The target was the glutaminase subunit PtmA of glucosamine-6-P synthase from Campylobacterales.

Target sequence: MIKDKVVFIIGACGRIGSALSKACLEHNGKIIIADINEEKLSHLVLKLNNKERILSKKIDINDQKAIENCLKEAVLKFGKIDAFVNCAYPVSKDWGKIAYYEASYEQICESLNLHLASFIFVANTMVKFFKKQGFGNIINLSSIMGVYAPKFENYKGTSMQSSLEYSVIKAGINHLGVWLAKELFNTNIRVNSVAFGGIKDNQPQVFLDAYRRCCASKGMLDANDVCGTLIFLMSDYSKFITGQTIIVDDGWGL

Starting nanobody: QLQLVETGGGLVKPGGSLRLSCVVSGFTLSDYIMAWVRQAPGKELEWVSDILASTGEAYYADSVKGRFTISTDNAKNTLYLQMSSLKPEDTAVYYCARESDDDDGGYAYWGQGTQVTVSS

Predicted structure:
């Protein structure tokens, strides 16, 4: 589906980013994988054991020069970049620890800057590159929390919360894709978001059971469950999909 | 049953060199990703380098790139770290580590460490 396509993945060491890196190679793609954590990045590259199809770079997503240099290296090694996937999940130190309605103005600004502003800033850099290349494809990882309200009753009996700021950020990322897709008409560049349901990560069983009762089948997803949609959006089979938010939630939102 | 034993640490002057060794037992070195990790006094653990022992493919932290070389002798089940152009900030306990058996687990098996001191 993506044979010899060159895919640039930021946040590659996260759950979805690492699963996607493996899936791209399994589908005969070539990858540029970037993360701020050099130890995790090195371990991932060695684990994938396919160095001829991998370029790895330690990158802070807010360092525009580092991204631009990485793009130059990628073109030297692979000749092009077909798709960019933003898997980054940058959060503040107090993420998830603030009671509803208790975040300070400064805490709200920090969350917006770390997560939403970084997605905008990286997208600007990638648009400039793709305009010069004459084609491109941008895919942003979003969340069903940017599309639907949380089902707050599912959090009862747990210490978990669904952050207001997260929902606003993810809705903003969805609309970033809409704005960019329209502005990029006639450029051969498309932009989409994928809004995923919850990814299994040691959540309490009471929460997992409540979540699954809202779903059509398995409930919470594994990271690998979302890779098929991402690969489809990288492929030529989705060439007329742009400006869309694709929901992968096992029917949770229905 | 799994053992990782580091040797080769010591006192060395700035600009000097040392070679650390890690002899492993209870597993076959060439099946795994192996690492060197260090801890300076009062600091957090710092990843230094890793290597896929089967292929020799290796990577380095920016702080040591160009000065340190990781290698293996798979026949002797031994991991090495050749350190050169040593600086006072390289002073640390150096640990040999093996990757976890879990896909997402990082490094789970550790040696006792060997002290490297870089001082005038």
């Amino acid at each position: 589906m993506i044979k010899d396509k060159v895919v640039f993945i930021i946040g590659a060491c996260g759950r979805i980013g690492s699963a996607l890196s493996k899936a791209c190679l399994e589908h005969n793609g070539k990858i540029i994988i970037a993360d701020i954590n050099e130890e995790k990045l090195s371990h991932l590259v060695l684990k994938l054991n396919n160095k001829e199809r991998i370029l790895s770079k330690k990158i802070d997503i807010n360092d525009q020069k580092a991204i631009e240099n990485c793009l130059k290296e990628a073109v030297l090694k692979f000749g092009k970049i077909d798709a960019f996937v933003n898997c980054a999940y940058p959060v503040s130190k107090d993420w998830g620890k603030i009671a509803y309605y208790e975040a300070s103005y400064e805490q709200i600004c920090e969350s917006l800057n770390l997560h939403l502003a970084s997605f905008i800033f990286v997208a600007n850099t990638m648009v400039k590159f793709f305009k010069k290349q004459g084609f491109g494809n941008i895919i942003n990882l979003s969340s069903i929390m940017g599309v639907y309200a949380p089902k707050f009753e599912n959090y009862k009996g747990t210490s978990m919360q669904s952050s207001l700021e997260y929902s606003v950020i993810k809705a903003g990322i969805n609309h970033l894709g809409v704005w960019l897709a329209k502005e990029l008409f006639n450029t051969n560049i498309r932009v989409n978001s994928v809004a995923f349901g919850g990814i299994k990560d040691n959540q309490p069983q009471v929460f997992l059971d409540a979540y699954r009762r809202c779903c059509a089948s398995k409930g919470m997803l594994d990271a690998n469950d979302v890779c098929g949609t991402l690969i489809f959006l990288m492929s030529d089979y989705s060439k007329f999909i742009t400006g869309q938010t694709i929901i992968v939630d096992d029917g949770w939102g229905l | 049953q799994l053992q990782l034993v580091e040797t080769g640490g010591g006192l060395v002057k700035p600009g000097g060199s040392l070679r650390l060794s890690c002899v492993v037992s209870g597993f076959t070195l060439s099946d795994y990703i192996m690492a060197w990790v260090r801890q300076a006094p009062g600091k957090e653990l710092e990843w230094v380098s890793d290597i896929l022992a089967s292929t020799g493919e290796a990577y380095y932290a920016d702080s040591v790139k160009g000065r340190f070389t990781i290698s293996t002798d798979n026949a002797k089940n031994t991991l090495y770290l050749q350190m050169s152009s040593l600086k006072p900030e390289d002073t640390a306990v150096y640990y040999c580590a093996r990757e976890s058996d879990d896909d997402d687990g990082g490094y789970a098996y550790w040696g006792q460490g060997t002290q490297v001191t870089v001082s005038s």

All structures and binding effects were computed rather than measured, and may be mistaken.

The first design made E57→I in CDR2, where the glutamate lay against target L46 and K51. Predicted binding worsened, and the starting nanobody remained the baseline. The variant could not be placed reliably on the target, so its contacts were unknown. Losing a negative charge beside the target lysine was one plausible cost.

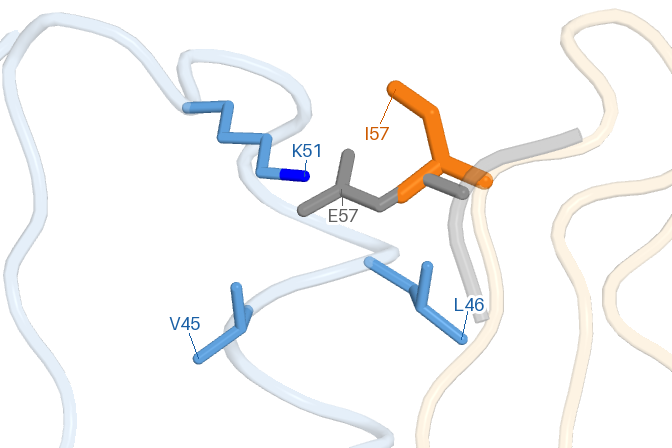
E57→I is shown with the old side chain in gray, the new one in orange, and target V45, L46 and K51 in blue. In every panel, a dashed line is a polar contact in that particular model; the text goes by what most predictions agree on, which may be fewer bonds.

Y107→V replaced a CDR3 tyrosine that rested on target H43. Introduced into this binder, it was a large setback for predicted binding. No dependable pose emerged, but a short, branched valine probably could not cover the histidine as the aromatic ring had.

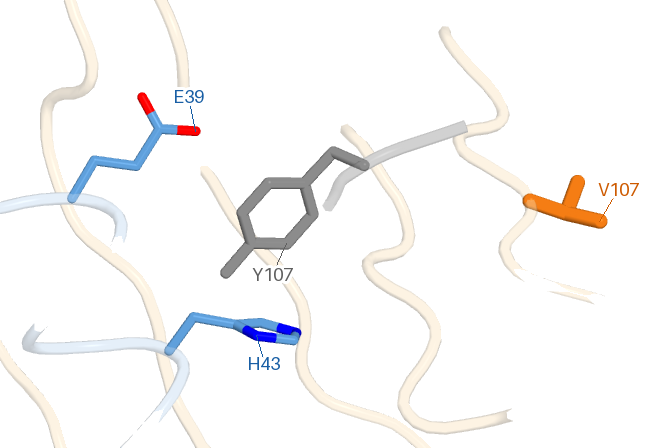
Y107→V is overlaid on the earlier design's pose, beside target E39 and H43.

G106→L added a side chain where a CDR3 glycine had only grazed target H43. Grafting it onto the baseline improved the modelled grip, and it was carried forward. The leucine made no persistent target contact in this model, so the contacts did not explain the gain. Replacing a flexible glycine may have restrained the loop.

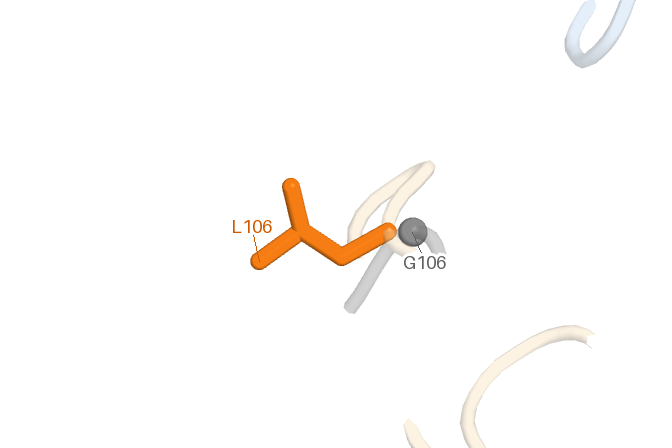
G106→L is shown with no target residue near enough to draw.

D104→Y changed a CDR3 aspartate that had no lasting contact with the target. Computed binding improved, and this design became the baseline. The tyrosine lay against target R15, while binder L106 now settled onto target E39, K40 and H43. Binder E99 lost its hydrogen bond to target H43. The gain may have come from reseating the loop or removing a charge from its acidic stretch, and not necessarily from the ring itself.

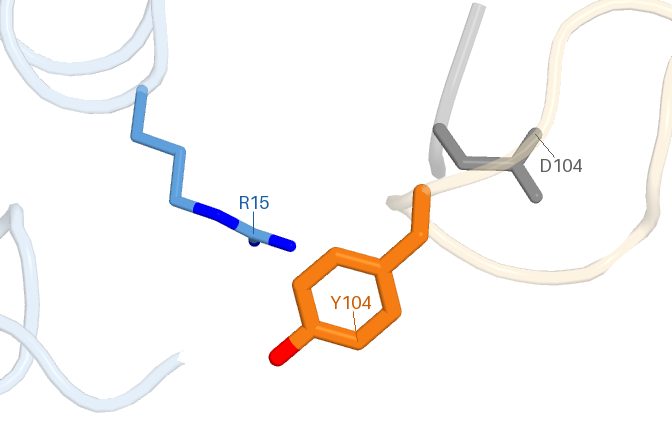
D104→Y is shown beside target R15.

The next design combined E57→D/E99→D/Y104→D/L106→G. In the baseline, E57 touched target L46 and K51, E99 formed a salt bridge with target K47, Y104 met target R15, and L106 covered target E39, K40 and H43. As far as predicted binding went, the set was about neutral, and it was not kept. D57, D99 and D104 formed salt bridges with target K51, K47 and R15, respectively. D99 also leaned on target H43, which G106 only brushed. Favorable charge pairing may have offset the lost leucine packing.

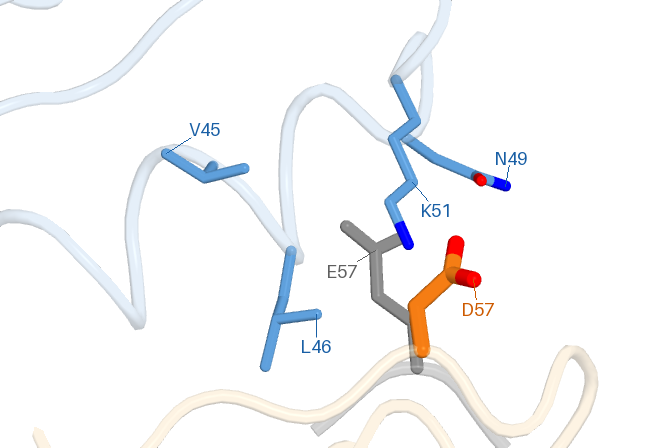
E57→D is shown with target V45, L46, N49 and K51.

E57→L/E99→D/D103→E/L106→G again altered the contacts made by binder E57, E99 and L106, and included D103, which had no stable partner on the target. Predicted binding with these substitutions worsened sharply. Without a trustworthy pose, the loss could not be traced to any one of them, although the design gave up both the acid near target K51 and the CDR3 leucine.

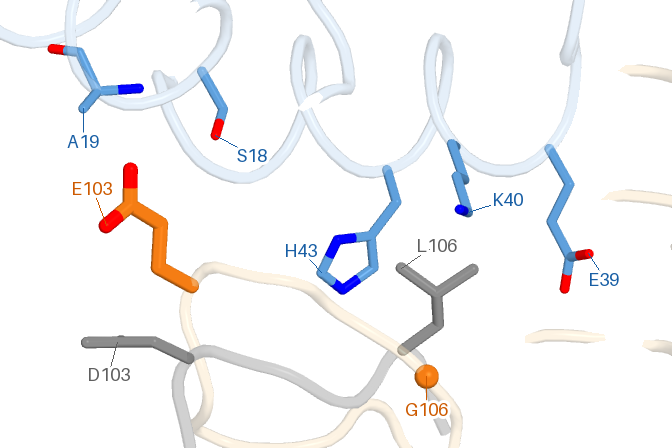
D103→E/L106→G is overlaid on the earlier design's pose, with target S18, A19, E39, K40 and H43.

In L29→I/E99→D/G105→V/A108→G, only E99 had consistently engaged the target, through its salt bridge with K47. Introduced together, the substitutions were an improvement for predicted binding, and all entered the baseline. D99 kept the salt bridge and added a hydrogen bond to target H43, while the other new residues made no lasting target contact. The shorter acid may have fitted better between histidine and lysine, but changes in loop shape could also have contributed.

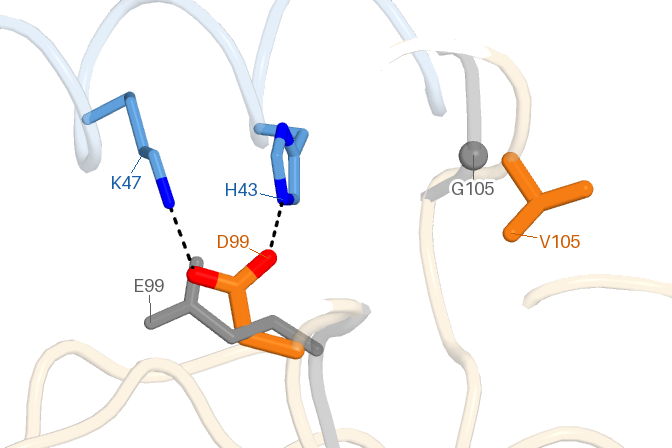
E99→D/G105→V is shown with target H43 and K47.

E57→L/D99→E/Y104→N/L106→S changed the binder residues facing, in turn, target L46 and K51, H43 and K47, R15, and the E39, K40 and H43 patch. Grafting the set onto the baseline loosened its modelled grip. L57 retained only target L46, and S106 only target H43. E99 still hydrogen-bonded to target H43 but lacked the salt bridge to K47. A hydrogen bond from N104 to target R15 and new packing of binder Y107 against target E39 apparently did not repay those losses.

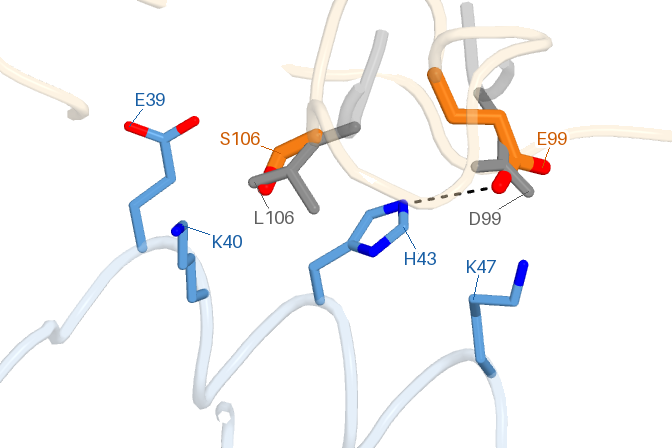
L106→S/D99→E is shown with target E39, K40, H43 and K47.

L52→D replaced a CDR2 leucine that sat against target L46 and N49. The predicted consequence was much weaker binding. The aspartate scarcely reached target L46 and no longer met N49. A small, charged group that prefers water was probably a poor replacement for leucine-against-leucine packing.

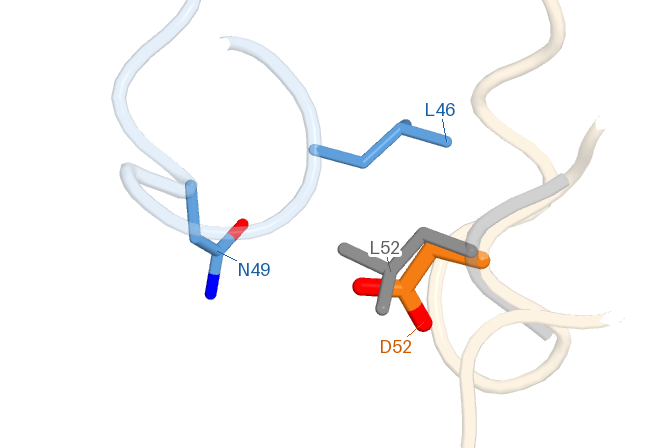
L52→D is shown with target L46 and N49.

S30→I/Y32→R/Y104→L/L106→G paired CDR1 positions that had no regular target contact with the CDR3 residues lying on target R15 and on E39, K40 and H43. For computed binding, the combination was strongly detrimental. The CDR1 positions stayed unengaged, while the CDR3 contacts rearranged. L104 moved to target S18, V105 met target K40 and L44, and G106 and S100 made backbone hydrogen bonds to target H43 and K47, respectively. Binder D99 lost its hydrogen bond to target H43. The new arrangement seemed a poor substitute for the leucine's packing.

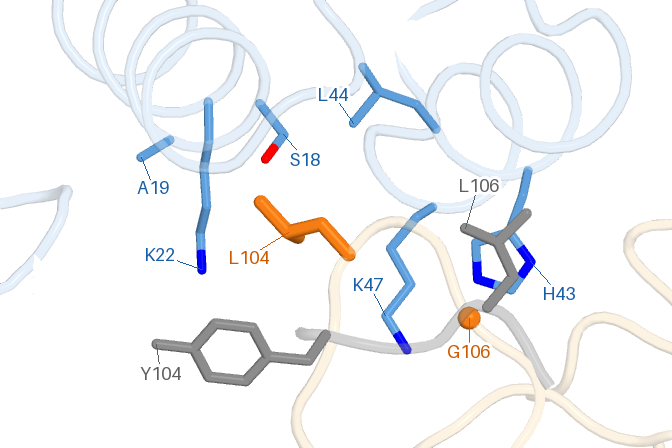
Y104→L/L106→G is shown with the old binder overlaid on the new pose, among target S18, A19, K22, H43, L44 and K47.

L106→G was then made alone, removing the side chain that covered target E39, K40 and H43. Predicted binding worsened greatly. The glycine was left with a backbone hydrogen bond to target H43. This isolated the leucine's value in this baseline, probably as a nonpolar cover for the histidine ring and the carbon stems of the charged residues nearby. The earlier neutral combination containing this glycine suggested that its cost depended on the surrounding sequence.

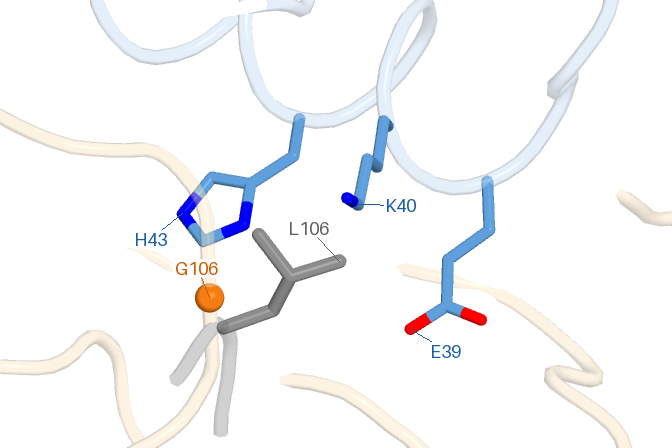
L106→G is shown with target E39, K40 and H43.

G56→Q/E57→L/Y104→N/L106→G altered an unengaged CDR2 glycine, the glutamate on target L46 and K51, the tyrosine on target R15, and the same CDR3 leucine. In this binder, the set was a severe setback for expected binding. L57 kept the glutamate's partners, Q56 found none, and N104 only skimmed target R15, H43 and K47. G106 again made a backbone hydrogen bond to target H43, and binder D62 lost its salt bridge with target K58. Removing L106 could have been enough to explain the result.

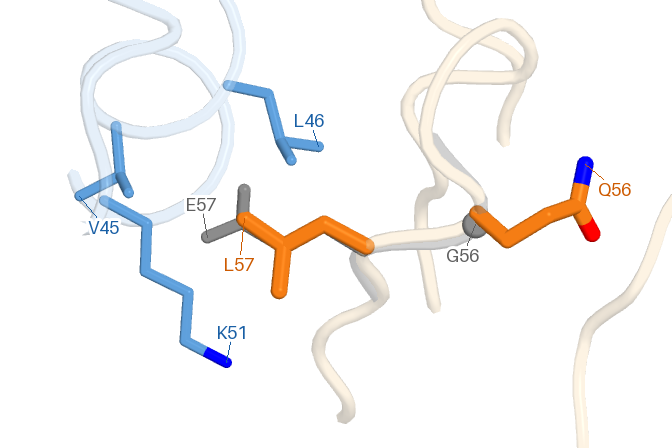
E57→L/G56→Q is shown with target V45, L46 and K51.

L52→F put an aromatic ring in place of the leucine that contacted target L46 and N49. Grafted onto the baseline, it loosened the modelled grip considerably. The phenylalanine kept target N49 but lost L46. Together with the aspartate result, this suggested that the site needed leucine's size and shape as well as its hydrophobicity.

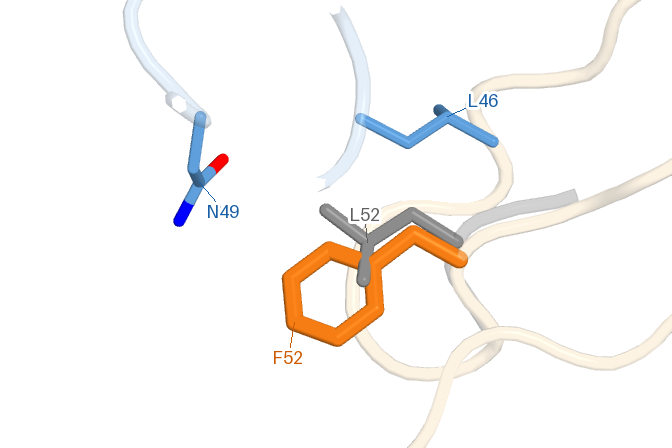
L52→F is shown with target L46 and N49.

A53→P/Y104→D/V105→G/L106→G changed A53 and V105, neither in sustained contact with the target, along with Y104 on target R15 and L106 on target E39, K40 and H43. The computed consequence was weaker binding. P53 and D104 had no stable partners, both glycines merely brushed target H43, and binder D99 gained packing against that histidine. Lost leucine packing was again a likely cause, though the contacts did not establish why the drop was smaller than with L106→G alone.

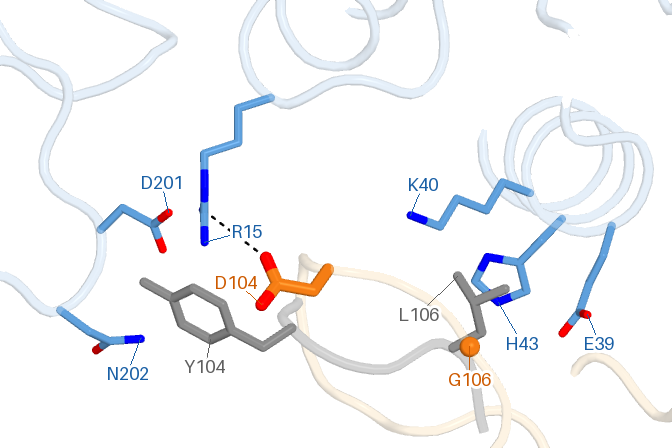
L106→G/Y104→D is shown with target R15, E39, K40, H43, D201 and N202.

In D50→S/T55→D/S100→G/L106→E, the original D50 hydrogen-bonded to target S42 and lay against L46. T55 and S100 lightly touched target N49 and K47, respectively, and L106 covered its usual patch. As far as predicted binding went, the design was highly detrimental. S50 bonded to target H43 instead, E106 held no contact, and binder L52 came off target L46. New contacts from binder D102, V105 and Y107 to target K47, K40 and E39 did not compensate. Disturbed CDR2 packing and an acid near target E39 were both plausible causes.

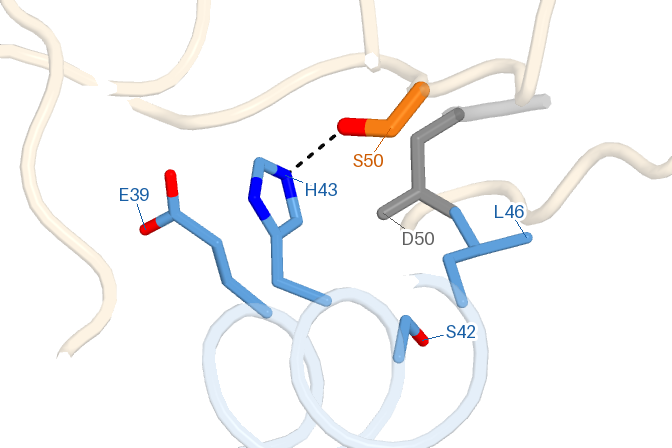
D50→S is shown with target E39, S42, H43 and L46.

Y104→S removed the ring that rested on target R15. Predicted binding held at about the same level, and the baseline kept its tyrosine. The serine had no persistent target contact, so packing against the arginine appeared dispensable. The earlier gain from D104→Y may therefore have owed more to losing the aspartate than to adding the ring.

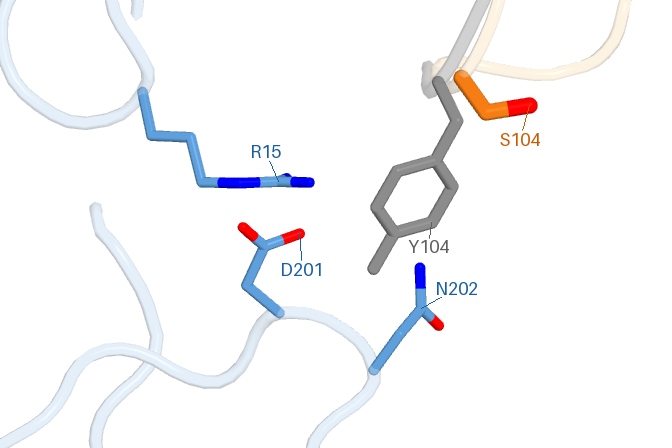
Y104→S is shown with target R15, D201 and N202.

The best design overall carried L29→I/E99→D/D104→Y/G105→V/G106→L/A108→G. It was predicted to bind far better than the starting nanobody, and its interface was modelled with confidence.

Final sequence: QLQLVETGGGLVKPGGSLRLSCVVSGFTISDYIMAWVRQAPGKELEWVSDILASTGEAYYADSVKGRFTISTDNAKNTLYLQMSSLKPEDTAVYYCARDSDDDYVLYGYWGQGTQVTVSS

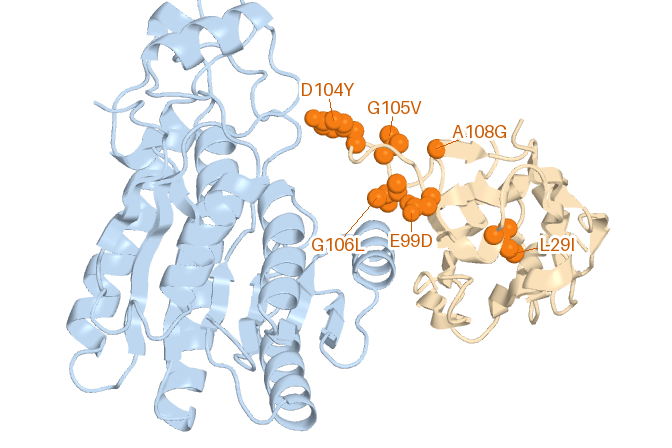
The whole final complex is shown with the target in pale blue, the binder in pale orange, and side chains that differ from the start as orange spheres.

The predictions favored a binder that covered the target helix from E38 to K47, especially H43 and L46. Binder I33, D50, L52, E57 and Y59 gathered around target L46, with D50 also hydrogen-bonding to target S42. From the framework, W47 lay against target E38, E39 and S42, and D62 paired with target K58. Binder I33, W47, Y59 and D62 were never varied, and D50 changed only in combination, so the case for keeping them rested mainly on their contacts.

The clearest predicted preferences in the binder were leucine at 52 against target L46, leucine at 106 across target E39, K40 and H43, and tyrosine at 107 on target H43. An acid appeared to suit position 57, near target K51. Aspartate at 99 could engage both target H43 and K47, although its benefit was never isolated. Position 104 accepted either tyrosine or serine, and tyrosine did better than the original aspartate.

The predictions argued against aspartate or phenylalanine at binder position 52, isoleucine and possibly leucine at 57, and smaller side chains at 106 or 107. New hydrogen bonds repeatedly failed to rescue designs that had lost close packing on the target helix, so the models favored preserving that packing first.